# Editing a minibinder against dihydroorotate dehydrogenase

Our starting design was a helical minibinder of 75 residues, sitting with its third and fourth helices against dihydroorotate dehydrogenase from Paremcibacter congregatus. None of these binders was made or tested; the structures and the effects on binding are all predictions.

The target sequence, possibly one domain of the protein: MPDREEYDRLVYKIIPTCDWEAACVAGVYTGSADDQRDGYIHFSTREQVRGTLARHFAGQDNLLLLAVVANDLDSSALKYETSRRGEKFPHLYGNLFPSAVEARYMIHLTEAGEHSVEF

The starting binder: MTLREKVAEFLERMKSGSPEIEEAFERFAENELLQAKLPPEVKANVRRMLREPEYRKKYGEIFLEALLRRIESLQ

Predicted starting complex, target first:
Amino acid sequence: MPDREEYDRLVYKIIPTCDWEAACVAGVYTGSADDQRDGYIHFSTREQVRGTLARHFAGQDNLLLLAVVANDLDSSALKYETSRRGEKFPHLYGNLFPSAVEARYMIHLTEAGEHSVEF
Amino acid sequence: MTLREKVAEFLERMKSGSPEIEEAFERFAENELLQAKLPPEVKANVRRMLREPEYRKKYGEIFLEALLRRIESLQ
Repeated sequence: MPDREEYDRLVYKIIPTCDWEAACVAGVYTGSADDQRDGYIHFSTREQVRGTLARHFAGQDNLLLLAVVANDLDSSALKYETSRRGEKFPHLYGNLFPSAVEARYMIHLTEAGEHSVEF
Repeated sequence: MTLREKVAEFLERMKSGSPEIEEAFERFAENELLQAKLPPEVKANVRRMLREPEYRKKYGEIFLEALLRRIESLQ
């Protein structure tokens, strides 16, 4: 297994449950509206998940966290690229097939409005 | 039976670990899923499962669970 500073075994996708169900029926996930606008599917590293939830999903319920095996994605299409904040995020220039998902976790919204997930 | 009821019944059979489930899936897909009024991309996914046994083994139950929840909106 490559031990590279820029690459992780798993990358993570936060997704509405209904969107994941539609992707499972179709056999492919082509990205959120934001992903399609940007031209790639946004992922997070494990360490970035909580920040992504806080910044982009505040107050939203019915979310799943997908653990995706990076090596099951097209290696030429997965790139770690600098966001507007200067931090590098995994971006997939392609589609996510459900077969690449190793695990999925329910993300709960507490009464305090924070997300809780054990992964 | 409706397609939804047939999917639910087959899913329960699948979860129970019934013998010969691989052959049963192929017959269910060919006789029911591909013959039903479903979107082309859903049928393409079913055809992939018929062609690729490893994909079907890994994904077939997940697909049927998702289909069961969405079937009324797809027809």

Let's begin at the target helix carrying Cys24 and Val25. The binder's Val42, Phe63 and Leu67 gathered around Val25, while its Tyr59, Ile62 and Ala66 lay against Cys24. Binder residues Asn45, Tyr59 and Lys58 formed hydrogen bonds to the target backbone at Val25, Cys24 and Ser99, respectively. Farther along the fourth helix, Arg69 and Arg70 met the target's Glu21.

## 1. F63I

The first variant put isoleucine in place of the binder's Phe63, which rested on target Val25. The result was a large predicted loss, and the starting design remained the working design. No reliable bound arrangement emerged, perhaps because a shorter, branched side chain could not fill the space of the flat ring.

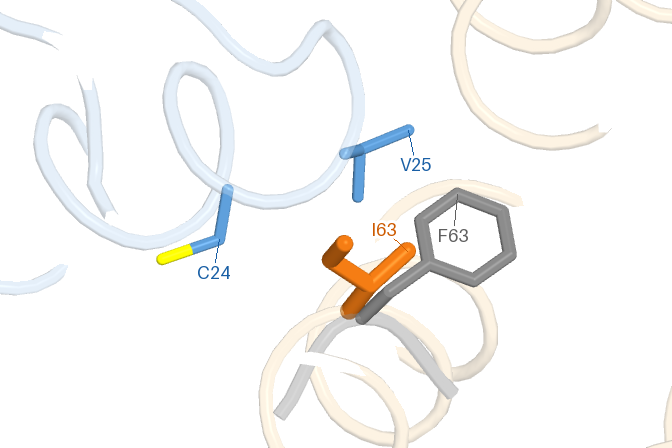
F63I overlaid on the earlier pose near target Cys24 and Val25, with the old side chain gray, the new one orange and target residues blue. These views use one predicted model apiece and draw its polar contacts as dashes; the text goes by what most predictions agree on, which may be fewer bonds.

## 2. E65T and R69Q

On the fourth helix, Glu65, which had no lasting target contact, became threonine, and Arg69, salt-bridged to target Glu21, became glutamine. Together they gave a predicted loss. The binder could no longer be placed with confidence. Removing a charge pair may have contributed, as may threonine's weaker preference for helices.

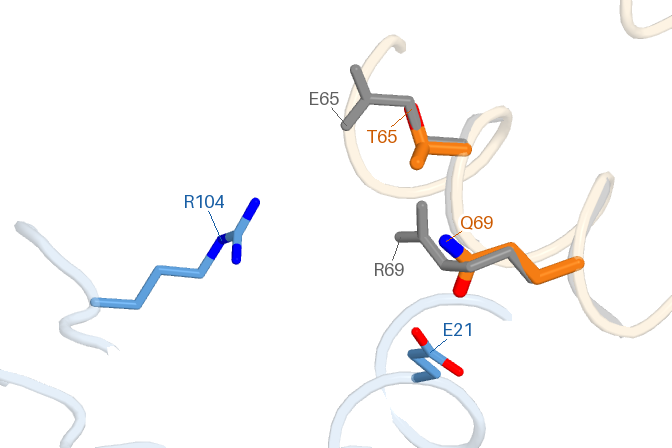
R69Q and E65T on the earlier pose, with target Glu21 and Arg104.

## 3. L11A and E41R

Leu11, in the binder's first helix, had no steady partner on the target, and Glu41, in the third, only grazed target Ala26. Changing them to alanine and arginine left predicted binding essentially unchanged, and neither edit was kept. Arg41 settled against Ala26, so a closer contact did not by itself mean a better design.

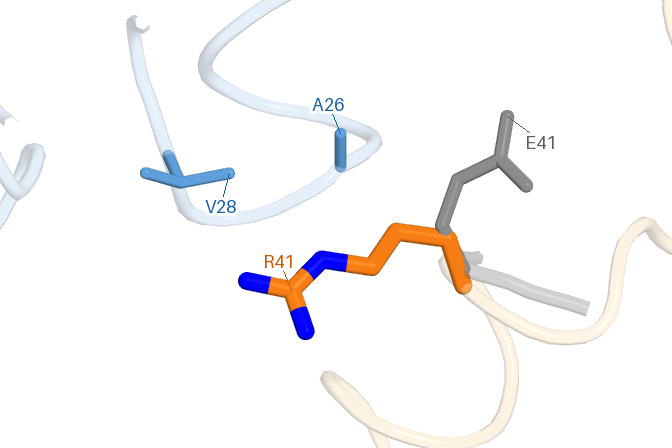
E41R beside target Ala26 and Val28.

## 4. F63P and L67F

Here two binder residues touching target Val25 changed at once, Phe63 to proline and Leu67 to phenylalanine. A large predicted loss followed, with no dependable pose. Proline lacks the backbone hydrogen that a helix normally uses, and a ring one turn away apparently could not make up for the one removed.

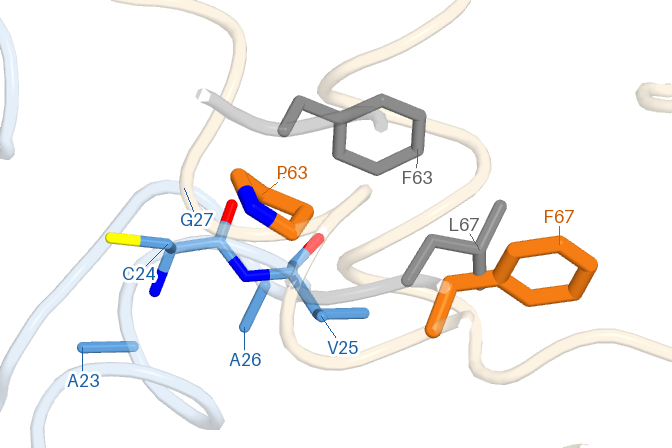
F63P and L67F on the earlier pose, along target Ala23 to Gly27.

## 5. I62W

The binder's Ile62, lying against target Cys24, was replaced by tryptophan. This brought a large predicted gain, and the variant became the working design.

Trp62 reached the target's Trp20, Val101, Ala103 and Arg104, spanning from the helix to a neighboring strand. The binder's Glu65 also acquired a salt bridge with Arg104. The broad indole ring probably covered a largely nonpolar surface beyond isoleucine's reach, and because this edit came alone, we can give it the credit.

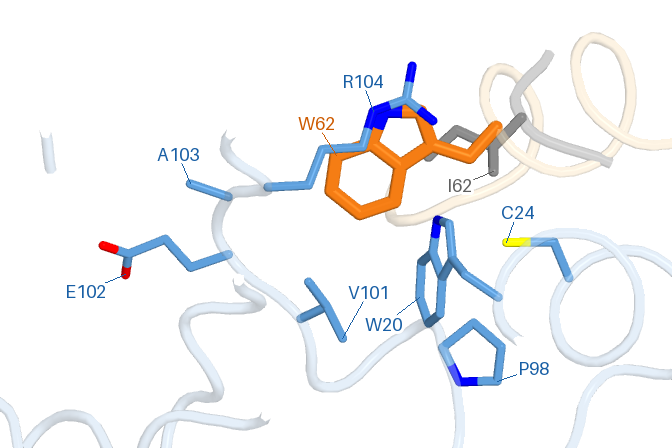
I62W among target Trp20, Cys24, Val101, Ala103 and Arg104.

## 6. K58M

In the new working design, binder Lys58 paired with target Asp72 and leaned on Ser99. Substituting methionine produced a predicted loss, so lysine stayed. Met58 still touched Ser99 but made no salt bridge. This polar spot may suit a greasy side chain poorly, although the contacts did not establish that the bridge itself was needed.

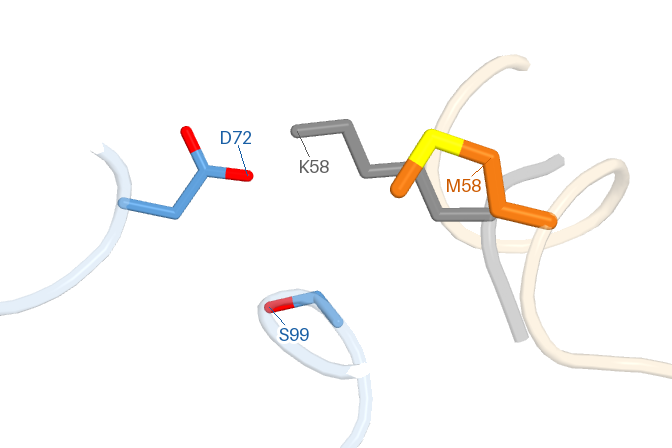
K58M with target Asp72 and Ser99.

## 7. E65S and R69M

Binder Glu65 and Arg69, salt-bridged to target Arg104 and Glu21 respectively, became serine and methionine. The predicted loss was large. Met69 still lay against Glu21, but both bridges were gone, and the binder's Trp62 lost touch with Arg104. Glu65 may have held that arginine beside the indole, though the paired edits left the cause open.

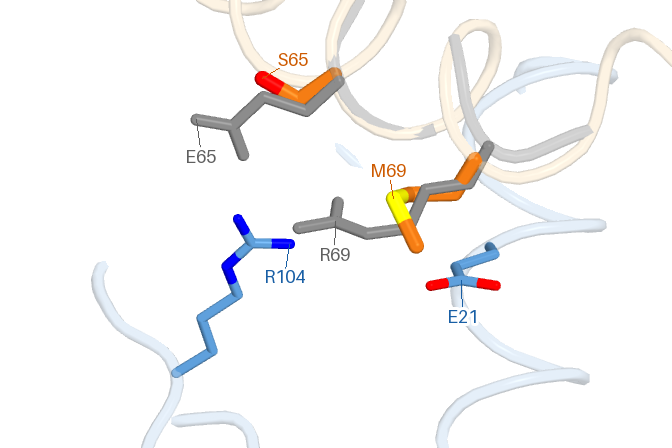
R69M and E65S with target Glu21 and Arg104.

## 8. F63N

We return to the binder's Phe63, on target Val25, this time exchanged for asparagine. That led to a large predicted loss, and the binder's position became uncertain. A small polar amide was presumably a poor partner for valine's methyl groups.

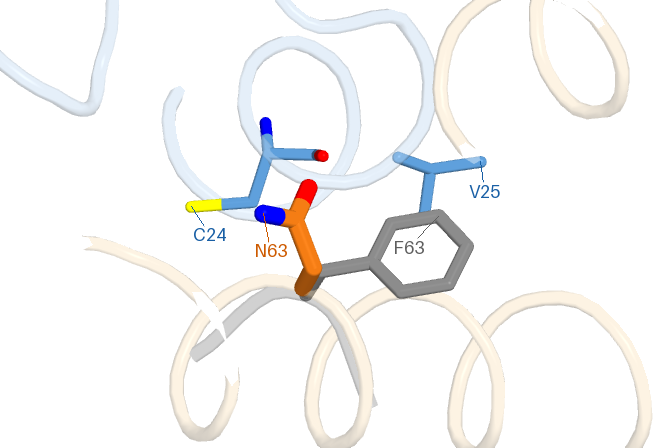
F63N on the earlier pose, beside target Cys24 and Val25.

## 9. F63M

Next, flexible, nonpolar methionine took the place of the same ring against target Val25. It too gave a large predicted loss. Met63 only brushed Cys24 and Val25, and binder Tyr59 lost its hydrogen bond to the Cys24 backbone, although binder Glu41 gained contact with target Ala26. Hydrophobicity alone seemed insufficient; the rigid ring may also have supported the contacts around it.

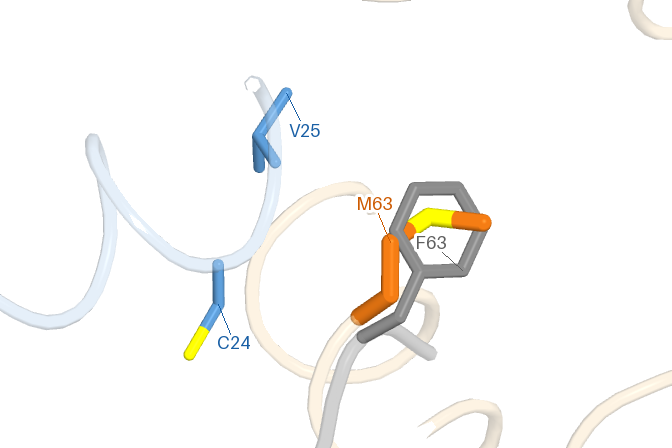
M63 from the F63M edit, with target Cys24 and Val25.

## 10. E41D and R69H

This variant shortened binder Glu41, which skimmed target Ala26, to aspartate, and changed Arg69, the salt-bridge partner of target Glu21, to histidine. The pair yielded a predicted gain, and both edits entered the working design.

Asp41 still hardly reached Ala26, while His69 lay against Glu21 and formed a hydrogen bond to it. A hydrogen bond could apparently stand in for the salt bridge, but we cannot tell which edit supplied the gain.

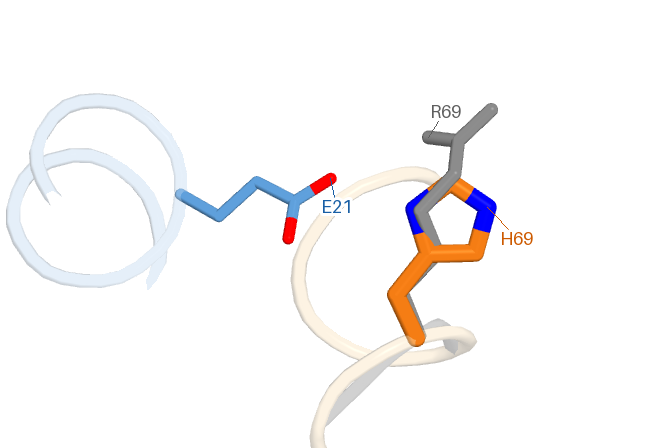
R69H facing target Glu21.

## 11. W62R and R70F

Binder Trp62, covering target Trp20, Val101, Ala103 and Arg104, became arginine, while Arg70, lying across target Glu21, Ala22 and Val25, became phenylalanine. The outcome was a large predicted loss, without a trustworthy pose. Plausibly, a positive charge was unwelcome near Arg104, or was missed near Glu21, or both.

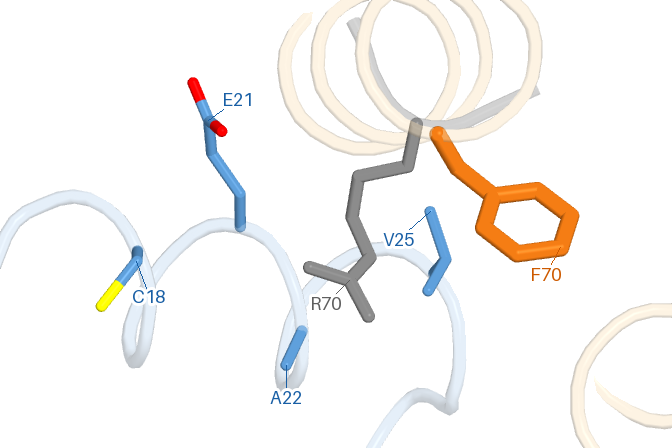
R70F on the earlier pose, with target Glu21, Ala22 and Val25.

## 12. A66P

Proline replaced the binder's Ala66, which by now sat against target Glu21. This meant a large predicted loss, and no clear placement was found. Proline likely distorted the fourth helix, which carried most of the interface.

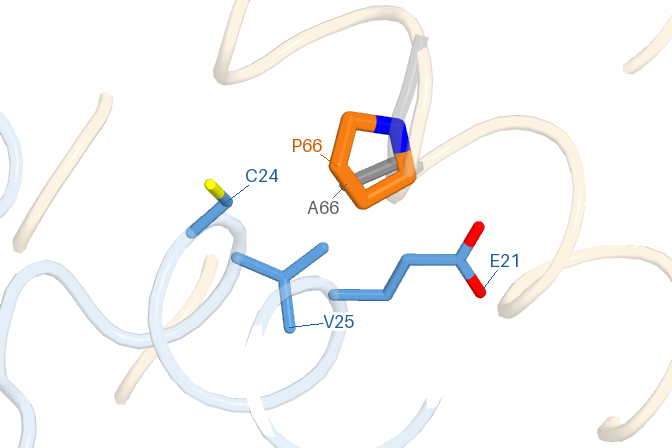
A66P on the earlier pose, near target Glu21, Cys24 and Val25.

## 13. F63E and H69Q

The binder's Phe63, against target Val25, became glutamate, and its His69, hydrogen-bonded to target Glu21, became glutamine. There was a large predicted loss, and the complex was poorly defined. Burying a charge against valine was a likely cause, though the glutamine's share could not be separated out.

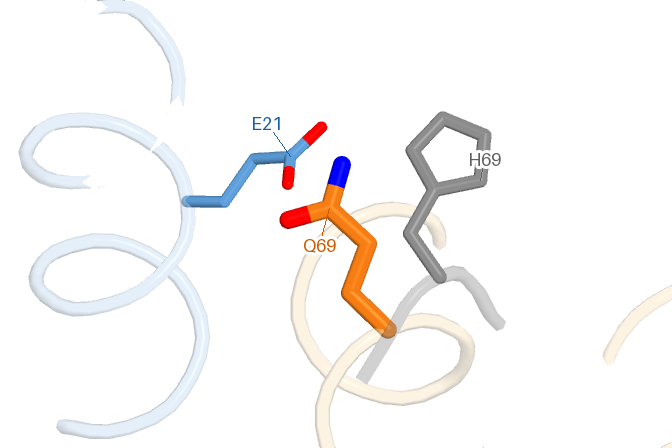
H69Q on the earlier pose, beside target Glu21.

## 14. K58H and H69R

Binder Lys58, salt-bridged to target Asp72 and hydrogen-bonded to the Ser99 backbone, became histidine. Meanwhile His69, bonded to target Glu21, returned to arginine. A predicted gain resulted, and both edits were carried forward.

Arg69 recovered its salt bridge with Glu21, whereas His58 made no persistent target contact. Lysine's bridge was therefore dispensable in this setting. The contacts did not fully explain the gain, and since each swap between arginine and histidine at position 69 came with another edit, we cannot rank the two.

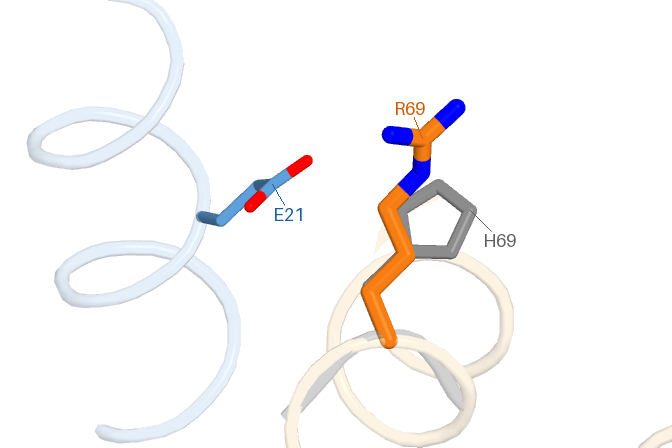
H69R facing target Glu21.

## 15. H58K and W62T

His58, with no regular target partner, went back to lysine, and Trp62, on the patch around target Trp20 and Val101, became threonine. The variant showed a large predicted loss and had no secure pose. Lysine had served in earlier working designs, so losing the broad indole was the likelier cause.

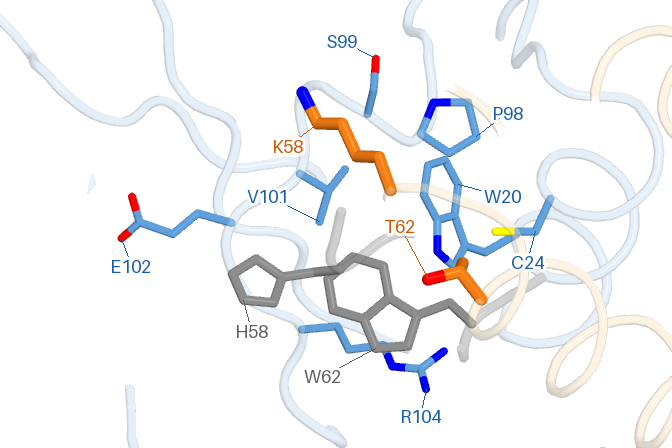
W62T and H58K with target Trp20, Ser99, Val101 and Arg104.

## 16. Y59F

The binder's Tyr59 touched target Cys24 and Pro98 and formed a hydrogen bond to the Cys24 backbone. Changing it to phenylalanine removed its hydroxyl, at a large predicted loss.

Phe59 contacted Cys24, Pro98 and Ser99, but the hydrogen bond was gone, and binder Arg70 came away from target Glu21 and Ala22. That bond may have helped set the position of the whole fourth helix.

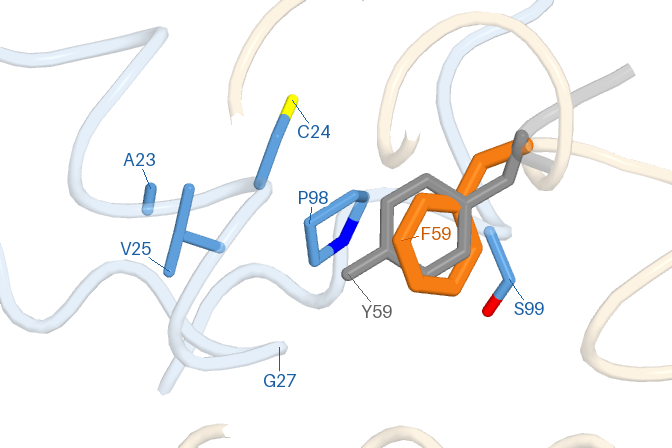
Y59F among target Cys24, Pro98 and Ser99.

## 17. F63Y

This edit added a hydroxyl to binder Phe63, the ring on target Val25. Again the predicted loss was large, and no convincing pose remained. An aromatic ring was evidently not enough: the site probably lacked either room or a hydrogen-bond partner for tyrosine's polar tip.

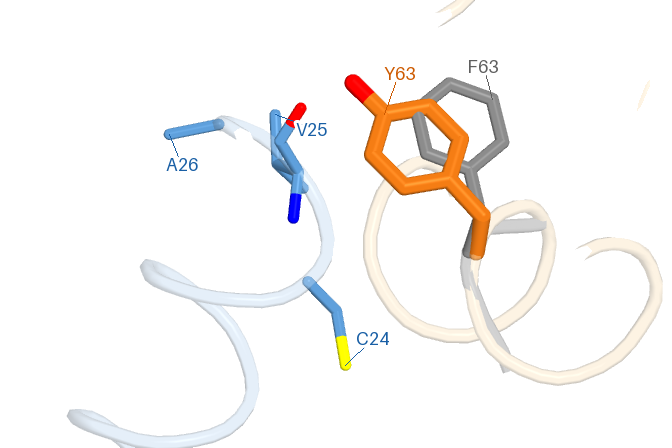
F63Y on the earlier pose, with target Cys24, Val25 and Ala26.

## 18. R70E

Binder Arg70, resting on target Glu21 and Ala22, was switched to glutamate. Reversing the charge caused a large predicted loss. Glu70 sat close to the similarly negative Glu21, and binder Trp62 lost its contact with target Trp20. Repulsion may have shifted the helix enough to be felt two turns away.

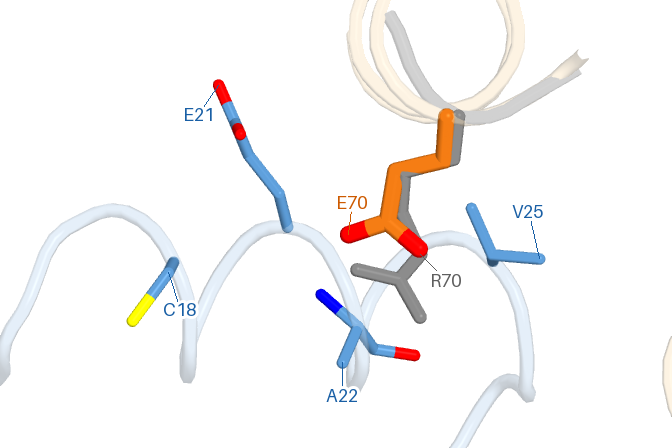
R70E near target Cys18, Glu21, Ala22 and Val25.

## 19. F63I and R70Q

Isoleucine replaced binder Phe63 on target Val25, and glutamine replaced Arg70 on target Glu21 and Ala22. The combination gave a large predicted loss and left the binding mode unresolved. F63I alone had been costly in the starting design, so this told us little about Gln70.

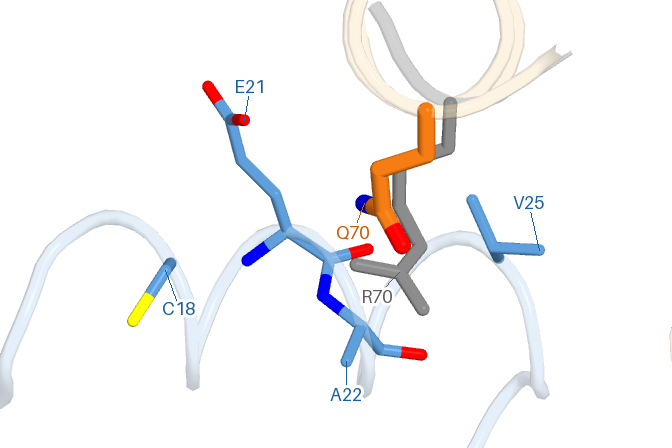
R70Q on the earlier pose, with target Glu21, Ala22 and Val25.

## The final design and what the target wants

The best design overall was variant 14, a large predicted gain over the start with a confidently modelled interface. It carried E41D, K58H and I62W, with position 69 back at its original arginine.

Its sequence: MTLREKVAEFLERMKSGSPEIEEAFERFAENELLQAKLPPDVKANVRRMLREPEYRKHYGEWFLEALLRRIESLQ

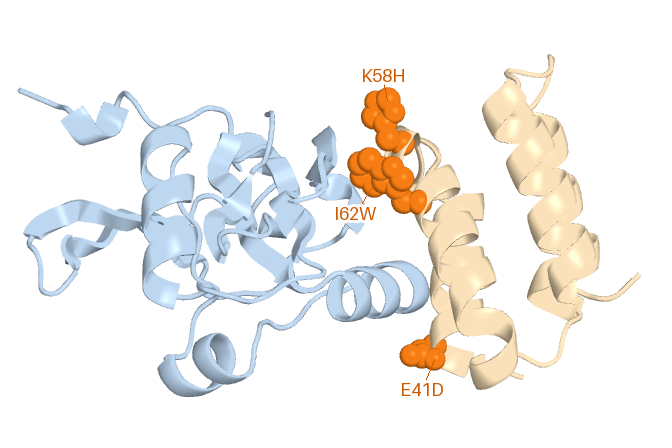
The final complex, with the target pale blue, the binder pale orange and side chains that differ from the start as orange spheres.

So what should we take away? The predictions favor three aromatic residues on the binder's fourth helix, each with its own job. Tryptophan at 62 covers the target's Trp20, Val101, Ala103 and Arg104. Phenylalanine at 63 fits against target Val25, alongside binder Val42, and no replacement tried there came close. Tyrosine at 59 supplies a hydrogen bond to the backbone of target Cys24, while binder Asn45 bonds to the same stretch.

Around that center, they favor complementary polar side chains: glutamate at 65 for the target's Arg104, and arginine or histidine at 69, with arginine at 70, for its Glu21. The case for the binder's Asp41 and His58 is less clear, since neither was tried alone or made a firm contact.

Finally, the predictions argue against proline in the fourth helix, methionine at 58, a negative charge at 70, and shrinking or changing the polarity of those three aromatic side chains.